# Nanobody side-chain swaps against a bacterial DUF192 protein

The nanobody covered a surface of the target, a bacterial DUF192 domain-containing protein, where a helix, a strand and several loops set aromatic side chains among polar and charged ones. Every structure and binding outcome described here was computed, not measured.

Target sequence: MKIRTHLKSGMKLVDMKLCGTSLQVEVASTPAEKQKGLMFRQALPENQGMLFRFNKPQQVSFWMDNTAIPLDVGFFTGDGKLREVHSLKPFDLNSVSSKRKDIQYALEVNRGWFKHHCQ

Starting nanobody: QVQLVESGGGLVQAGGSLRLSCAASGRSVSLYHVAWFRQAPGKEREFVAAVLRDGTTIYADSVKGRFTISRDNAKNTVFLQMNSLKPEDTAVYYCAAMNYNYWSQDDDDYQYWGQGTQVTVSS

Backbone model:
């Protein structure tokens, strides 16, 4: 197995394919990695994202405190199937919660990515 | 850094009620997502209920409709009102807090924990 590490974040860097498009994702698995997220970043390359991993199927919520990049978030069940897509407004203090209670992964990408590639 | 102290546990008969308190100090409780977890002997710790920073409340399916979580910012305290208690609710109940741009039910995502309070429901 080939392990790669993101040079700036130190997080595991994984290639994934979603909706026929290749992505490079930083994987936020530990609490410290998830806490850091995409805060204070100025930009995210077009086909890069951050994948949050949760320990068990559950409802999850996201905020955009201190996050300037316009993002969308995709919520996935543990089988890797995309179930929900939501828009995240920069600096919005209102939460975005999953509708499902069986989410195990969340993928943050640039706003419009899911619509452009998964429609 | 926030310190959390639970109180209000005890012995109660099935069908009864208890109100747990999670008193916070050092920081305002309104800065955090606050959750209750519980752990019965020989079982893994499980999520019970949360009140998020924005006031949203979330419940585990096993307690929905019977338990109510609330936050009183003036008292710097989160409460768990537990009604219609069942023997399977017997556990140590823990209050926990996290303060990040996401919320989850994973107990390892919570940075601050109380010592726990025992709830015992007799049949």
């Amino acid at each position: 197995m080939k392990i790669r590490t993101h040079l700036k974040s130190g997080m595991k860097l994984v290639d994934m394919k979603l909706c026929g498009t290749s992505l490079q994702v930083e994987v936020a698995s530990t609490p410290a990695e998830k806490q850091k997220g995409l805060m204070f970043r100025q930009a995210l390359p077009e086909n890069q994202g951050m994948l949050f991993r949760f320990n068990k199927p559950q409802q999850v919520s996201f905020w955009m405190d201190n996050t300037a990049i316009p993002l969308d978030v995709g919520f996935f069940t543990g089988d890797g199937k995309l179930r929900e897509v939501h828009s995240l407004k920069p600096f919005d203090l209102n939460s975005v919660s999953s509708k499902r209670k069986d989410i195990q992964y969340a993928l943050e990408v640039n706003r419009g990515w899911f619509k452009h590639h998964c429609q | 850094q926030v310190q959390l102290v639970e109180s209000g546990g005890g012995l109660v008969q099935a069908g009864g009620s208890l109100r747990l308190s999670c008193a916070a100090s050092g920081r305002s409780v309104s800065l955090y997502h606050v959750a209750w977890f519980r752990q019965a002997p020989g079982k893994e710790r499980e999520f019970v209920a949360a009140v998020l920073r924005d006031g949203t409340t979330i419940y585990a399916d096993s307690v929905k409709g019977r338990f109510t979580i609330s936050r009183d910012n003036a008292k710097n305290t989160v409460f768990l009102q537990m009604n219609s208690l069942k023997p399977e609710d017997t556990a140590v109940y823990y209050c926990a807090a996290m303060n990040y741009n996401y919320w989850s039910q994973d107990d390892d995502d919570y940075q601050y924990w109380g010592q726990g309070t025992q709830v015992t429901v007799s049949s």

Numbering is sequential along each chain, with no antibody scheme applied. Initially, the binder's CDR3 ran from the target's helical Lys34 and Gln35 across Phe54 to the loop spanning Asn55 to Asp65, while CDR1 and CDR2 met Trp63. Each design was made from, and compared with, the running best, at first the starting nanobody.

## Tyrosine 100 to asparagine

With tyrosine 100 changed to asparagine in CDR3, predicted binding stayed about level. The shorter side chain still touched target Gln35 but lost the hydrogen bond to it, which apparently mattered little. The swap was not kept.

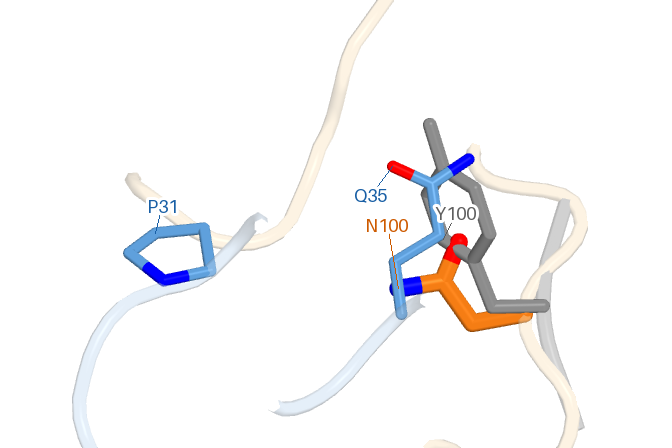
Tyrosine 100 to asparagine near Pro31 and Gln35, with the old side chain gray, the new one orange and target residues blue. Only one of the repeated predictions is pictured each time, with dashes for its possible hydrogen bonds; the discussion ignores those that don't recur across predictions.

## Tyrosine 102 to methionine

For the tyrosine 102 to methionine variant, predicted affinity fell. The CDR3 tyrosine had rested against target Lys34, Gln35, Phe54 and Phe62. Methionine could not be placed reliably; a flexible chain may substitute poorly for a flat ring here.

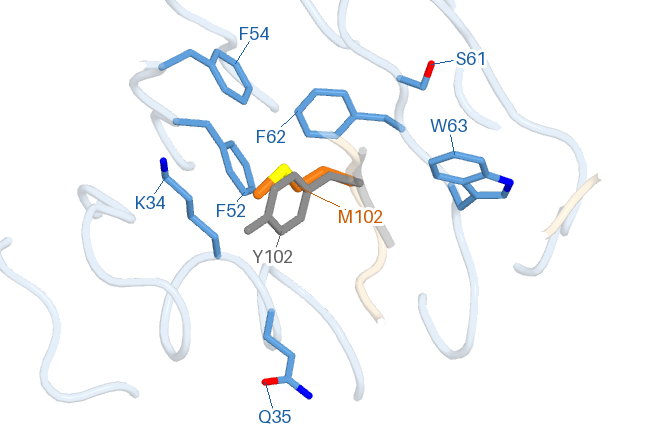
Tyrosine 102 to methionine near target Lys34, Gln35, Phe54 and Phe62.

## Aspartate 54 to serine

Our model estimated that changing aspartate 54 to serine diminished binding. This CDR2 aspartate had touched target Trp63 and hydrogen-bonded to both the backbone and side chain of Ser95. The variant's pose was uncertain, but serine may be too short to replace those bonds.

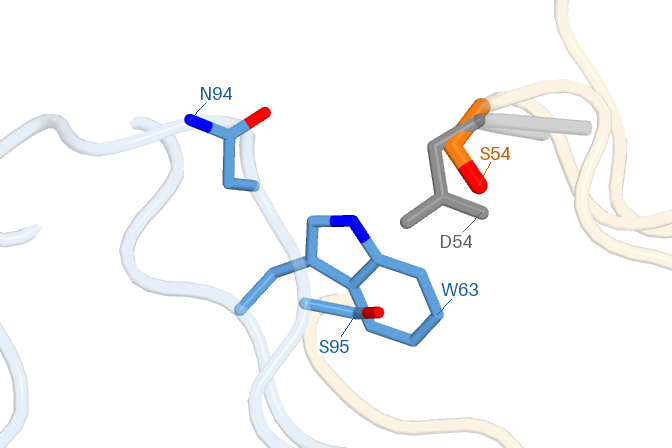
Aspartate 54 to serine near target Trp63, Asn94 and Ser95.

## Tyrosine 102 to threonine

Swapping tyrosine 102 to threonine lowered predicted affinity sharply. No dependable pose emerged. A small, branched residue probably could not span the gap between the target's helix and its phenylalanines.

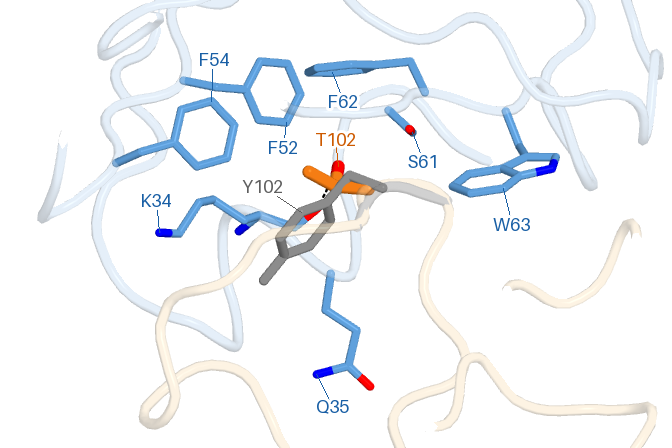
Tyrosine 102 to threonine near target Lys34, Gln35, Phe54 and Phe62.

## Leucine 52 to isoleucine

With leucine 52 changed to isoleucine in CDR2, modelled binding fell. Both isomers lay against target Trp63, but binder Trp103 lost contact with target Val60. Branching nearer the backbone may have nudged CDR3.

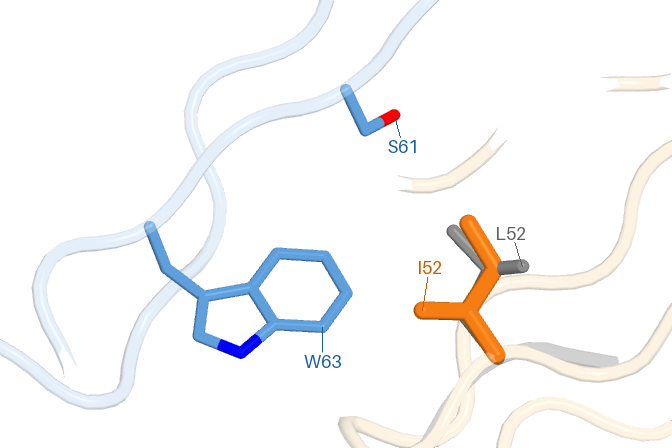
Leucine 52 to isoleucine near target Ser61 and Trp63.

## Tyrosine 102 to histidine, aspartate 106 to glutamate

For the variant combining tyrosine 102 to histidine with aspartate 106 to glutamate, predicted affinity fell. In CDR3, Asp106 had touched target Phe54 and hydrogen-bonded to Gln58 and the Asn55 backbone. The new pose was unreliable, and neither swap could be blamed individually.

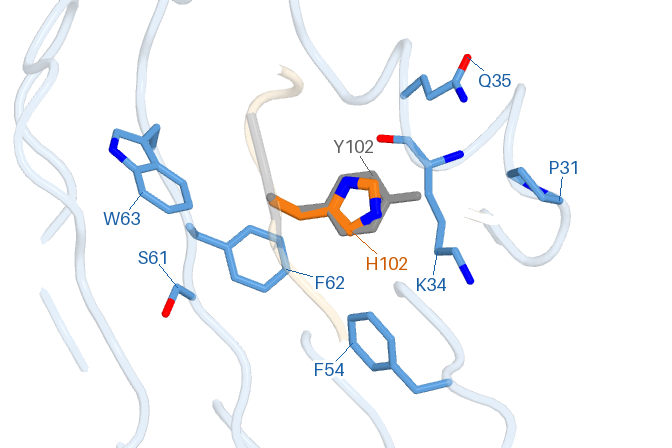
Tyrosine 102 to histidine near target Lys34, Gln35, Phe54 and Phe62.

## Asparagine 101 to glycine, tyrosine 102 to histidine

Our model estimated that asparagine 101 to glycine, together with tyrosine 102 to histidine, boosted binding. Glycine gave up asparagine's contacts with target Met39 and Asp65 but retained a backbone hydrogen bond to Trp63. Histidine left the helix to lie against target Phe52, Phe62 and Trp63, hydrogen-bonding to Glu108 and the Trp63 backbone. Glycine's flexibility may have let this compact, polar ring settle there.

Binder Asp106 also gained a salt bridge to target Lys34. Binder Arg53 lost its bridge to Asp65 and replaced Leu52 against Trp63. This design became the running best.

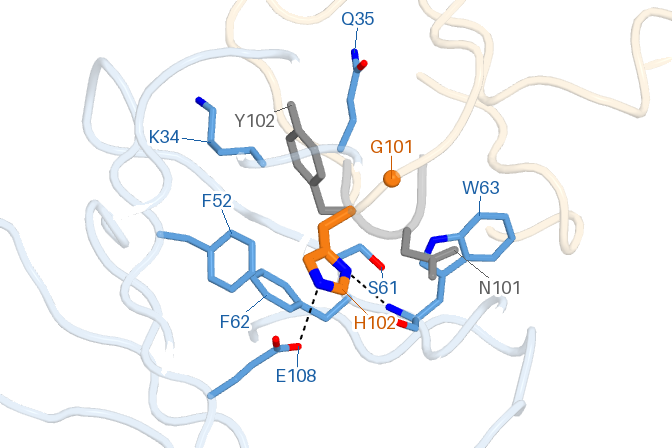
Asparagine 101 to glycine and tyrosine 102 to histidine near target Phe52, Phe62, Trp63 and Glu108.

## Aspartate 106 to glutamine

Swapping aspartate 106 to glutamine lowered predicted affinity. The longer, neutral residue held on to target Asn55 but lost the Lys34 salt bridge, the Gln58 hydrogen bond and the Phe54 contact, suggesting that a short acid suited this site.

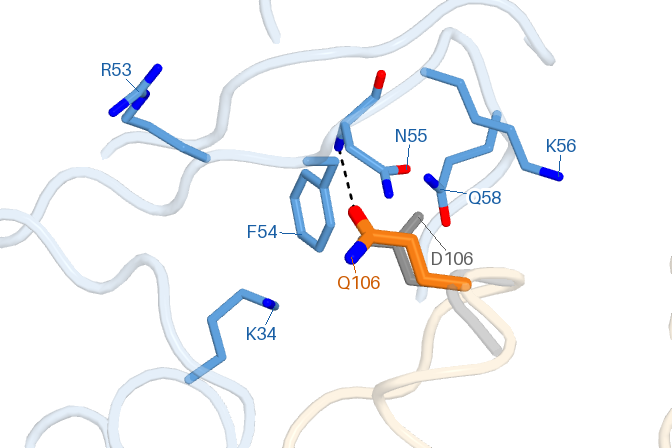
Aspartate 106 to glutamine near target Lys34, Phe54, Asn55 and Gln58.

## Histidine 102 to tyrosine

With histidine 102 changed to tyrosine, predicted binding fell steeply. The ring returned to target Lys34, Gln35, Phe54 and Phe62, forfeiting histidine's hydrogen bonds to Glu108 and Trp63. Binder Gly101 was still present, so glycine alone did not account for the earlier gain.

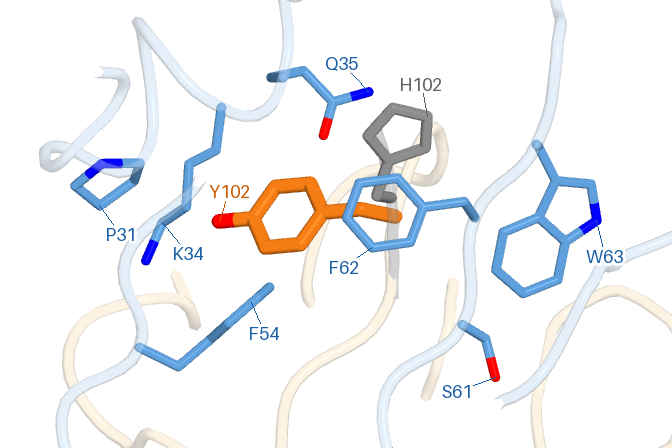
Histidine 102 to tyrosine near target Lys34, Gln35, Phe54 and Phe62.

## Tryptophan 103 to leucine

For the tryptophan 103 to leucine variant, predicted affinity dropped greatly. This CDR3 tryptophan had covered target Gln59, Val60 and Ser61, pairing backbones with Ser61. The variant could not be positioned with confidence; leucine probably offered too little surface to support that pairing.

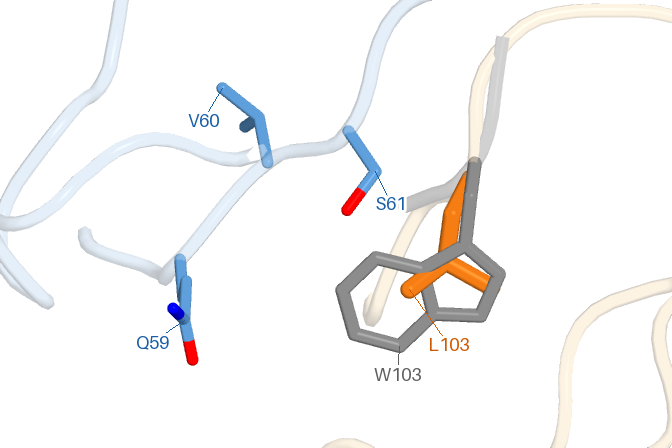
Tryptophan 103 to leucine near target Gln59, Val60 and Ser61.

## Tyrosine 100 to asparagine, glutamine 105 to valine

Our model estimated that tyrosine 100 to asparagine, together with glutamine 105 to valine, greatly diminished binding. Position 100 shifted from target Gln35 to Trp63. Valine, in CDR3, preserved glutamine's packing and backbone hydrogen bond with target Gln58. These contacts did not explain the loss.

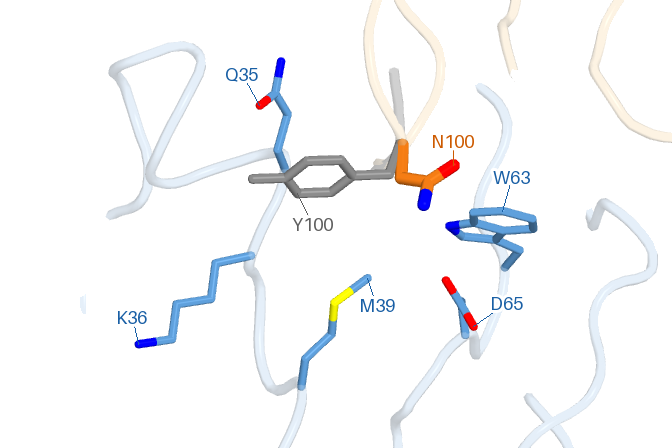
Tyrosine 100 to asparagine near target Gln35, Trp63 and Asp65.

## Aspartate 54 to tyrosine, isoleucine 58 to histidine

Swapping aspartate 54 to tyrosine and isoleucine 58 to histidine, both in CDR2, lowered predicted affinity. Tyrosine leaned on target Trp63 and Leu93, abandoning the Ser95 hydrogen bonds. Histidine hydrogen-bonded to target Gln59 and Ser61, where isoleucine had only grazed the surface. Losing the Ser95 bonds may have outweighed this, although the swaps were not separated.

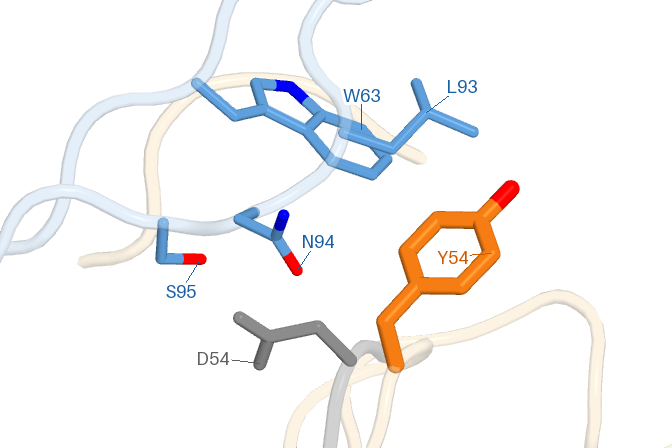
Aspartate 54 to tyrosine near target Trp63, Leu93 and Ser95.

## Glutamine 105 to serine

With glutamine 105 changed to serine, modelled binding fell sharply, and the pose became uncertain. Although the binder's hydrogen bond to target Gln58 had come from the backbone, the long side chain evidently mattered, perhaps by steadying the loop against Gln58.

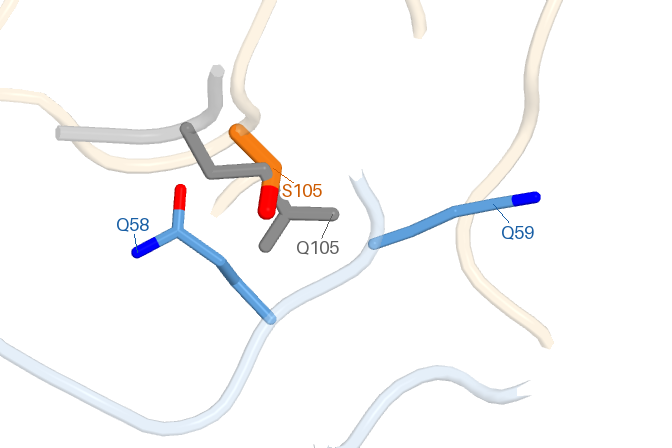
Glutamine 105 to serine near target Gln58 and Gln59.

## Tyrosine 100 to threonine, aspartate 108 to glutamine

For the variant combining tyrosine 100 to threonine with aspartate 108 to glutamine, predicted affinity fell. Threonine touched target Trp63 instead of Gln35. Glutamine, in CDR3, lost aspartate's hydrogen bond to target Asn55, and binder Asp106 slipped off Phe54. Either swap could have been responsible.

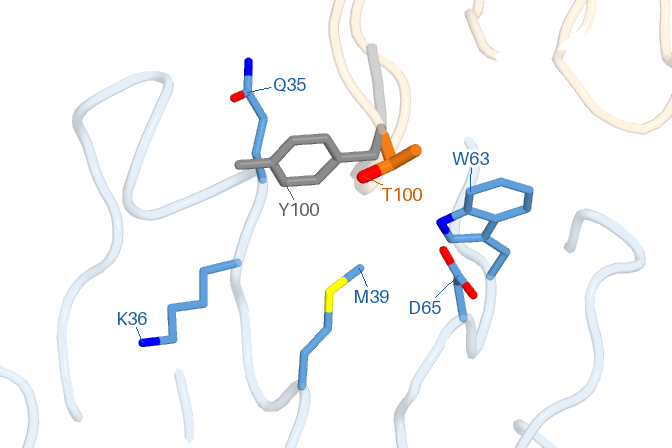
Tyrosine 100 to threonine near target Gln35, Trp63 and Asp65.

## Tyrosine 100 to asparagine

Our model estimated that tyrosine 100 to asparagine boosted binding. Tyrosine had merely rested on target Gln35. Asparagine made a backbone hydrogen bond to Gln35, touched Trp63 and hydrogen-bonded to Asp65, and this design became the running best.

The same swap had been neutral in the starting nanobody, so replacing binder Asn101 with glycine may have freed Asp65 for a new partner. The result also implicated Val105 in the earlier paired loss.

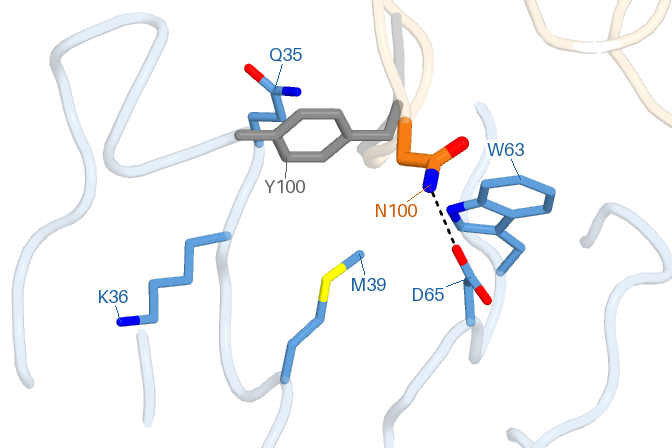
Tyrosine 100 to asparagine near target Gln35, Trp63 and Asp65.

## Arginine 53 to tryptophan

Swapping arginine 53 to tryptophan in CDR2 lowered predicted affinity. Tryptophan kept the contact with target Trp63 and added Leu93, but His33 in the binder's CDR1 lost Trp63. The bulky ring may have crowded an already occupied surface.

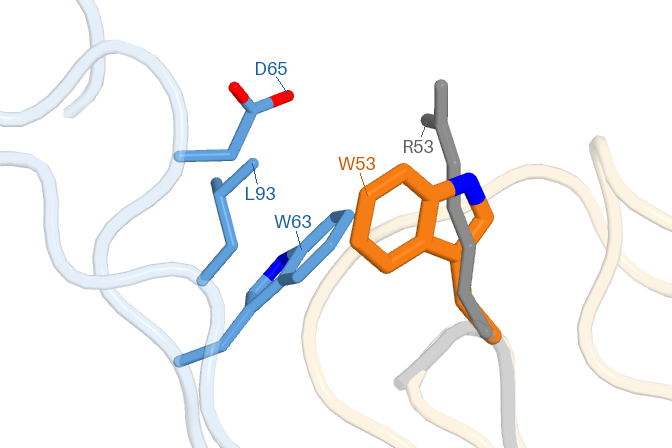
Arginine 53 to tryptophan near target Trp63, Asp65 and Leu93.

## Glycine 101 to aspartate, histidine 102 to phenylalanine

With glycine 101 changed to aspartate and histidine 102 to phenylalanine, predicted binding fell steeply. Aspartate maintained backbone bonding to target Trp63 but brought its negative charge close to Asp65. Phenylalanine lay against target Lys34, Phe54 and Phe62, much like tyrosine, without histidine's hydrogen bonds. Both changes plausibly contributed.

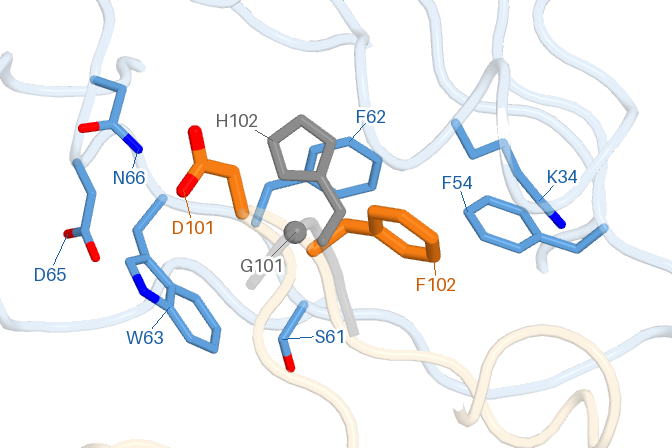
Glycine 101 to aspartate and histidine 102 to phenylalanine near target Lys34, Phe54, Phe62 and Asp65.

## The resulting nanobody and its site

The best design carried Asn100, Gly101 and His102. It was predicted to bind far better than the starting nanobody, with a confidently modelled interface.

Final sequence: QVQLVESGGGLVQAGGSLRLSCAASGRSVSLYHVAWFRQAPGKEREFVAAVLRDGTTIYADSVKGRFTISRDNAKNTVFLQMNSLKPEDTAVYYCAAMNNGHWSQDDDDYQYWGQGTQVTVSS

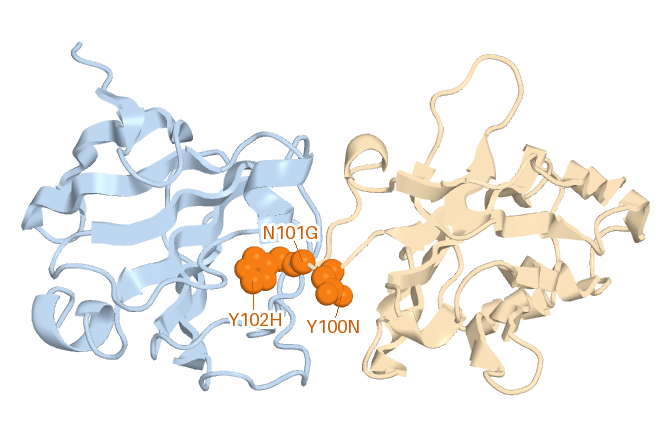
The final complex, with the target pale blue, the binder pale orange and side chains differing from the start as orange spheres.

The predictions favored a binder anchored through CDR3. Histidine at 102 suited the target's aromatic residues while hydrogen-bonding to Glu108. It fared best beside glycine at 101, a setting in which asparagine at 100 could engage target Asp65. Tryptophan at 103 covered target Val60 and Ser61, glutamine at 105 lay along Gln58, and aspartate at 106 bridged to Lys34 and Lys56. In CDR2, aspartate at 54 held target Ser95.

The predictions disfavored larger rings or non-aromatic residues at 102, smaller side chains at 103 and 105, loss of the acid at 54 or 106, and extra bulk at 53. An acid at 101, beside target Asp65, was also suspect, although it was never tested alone.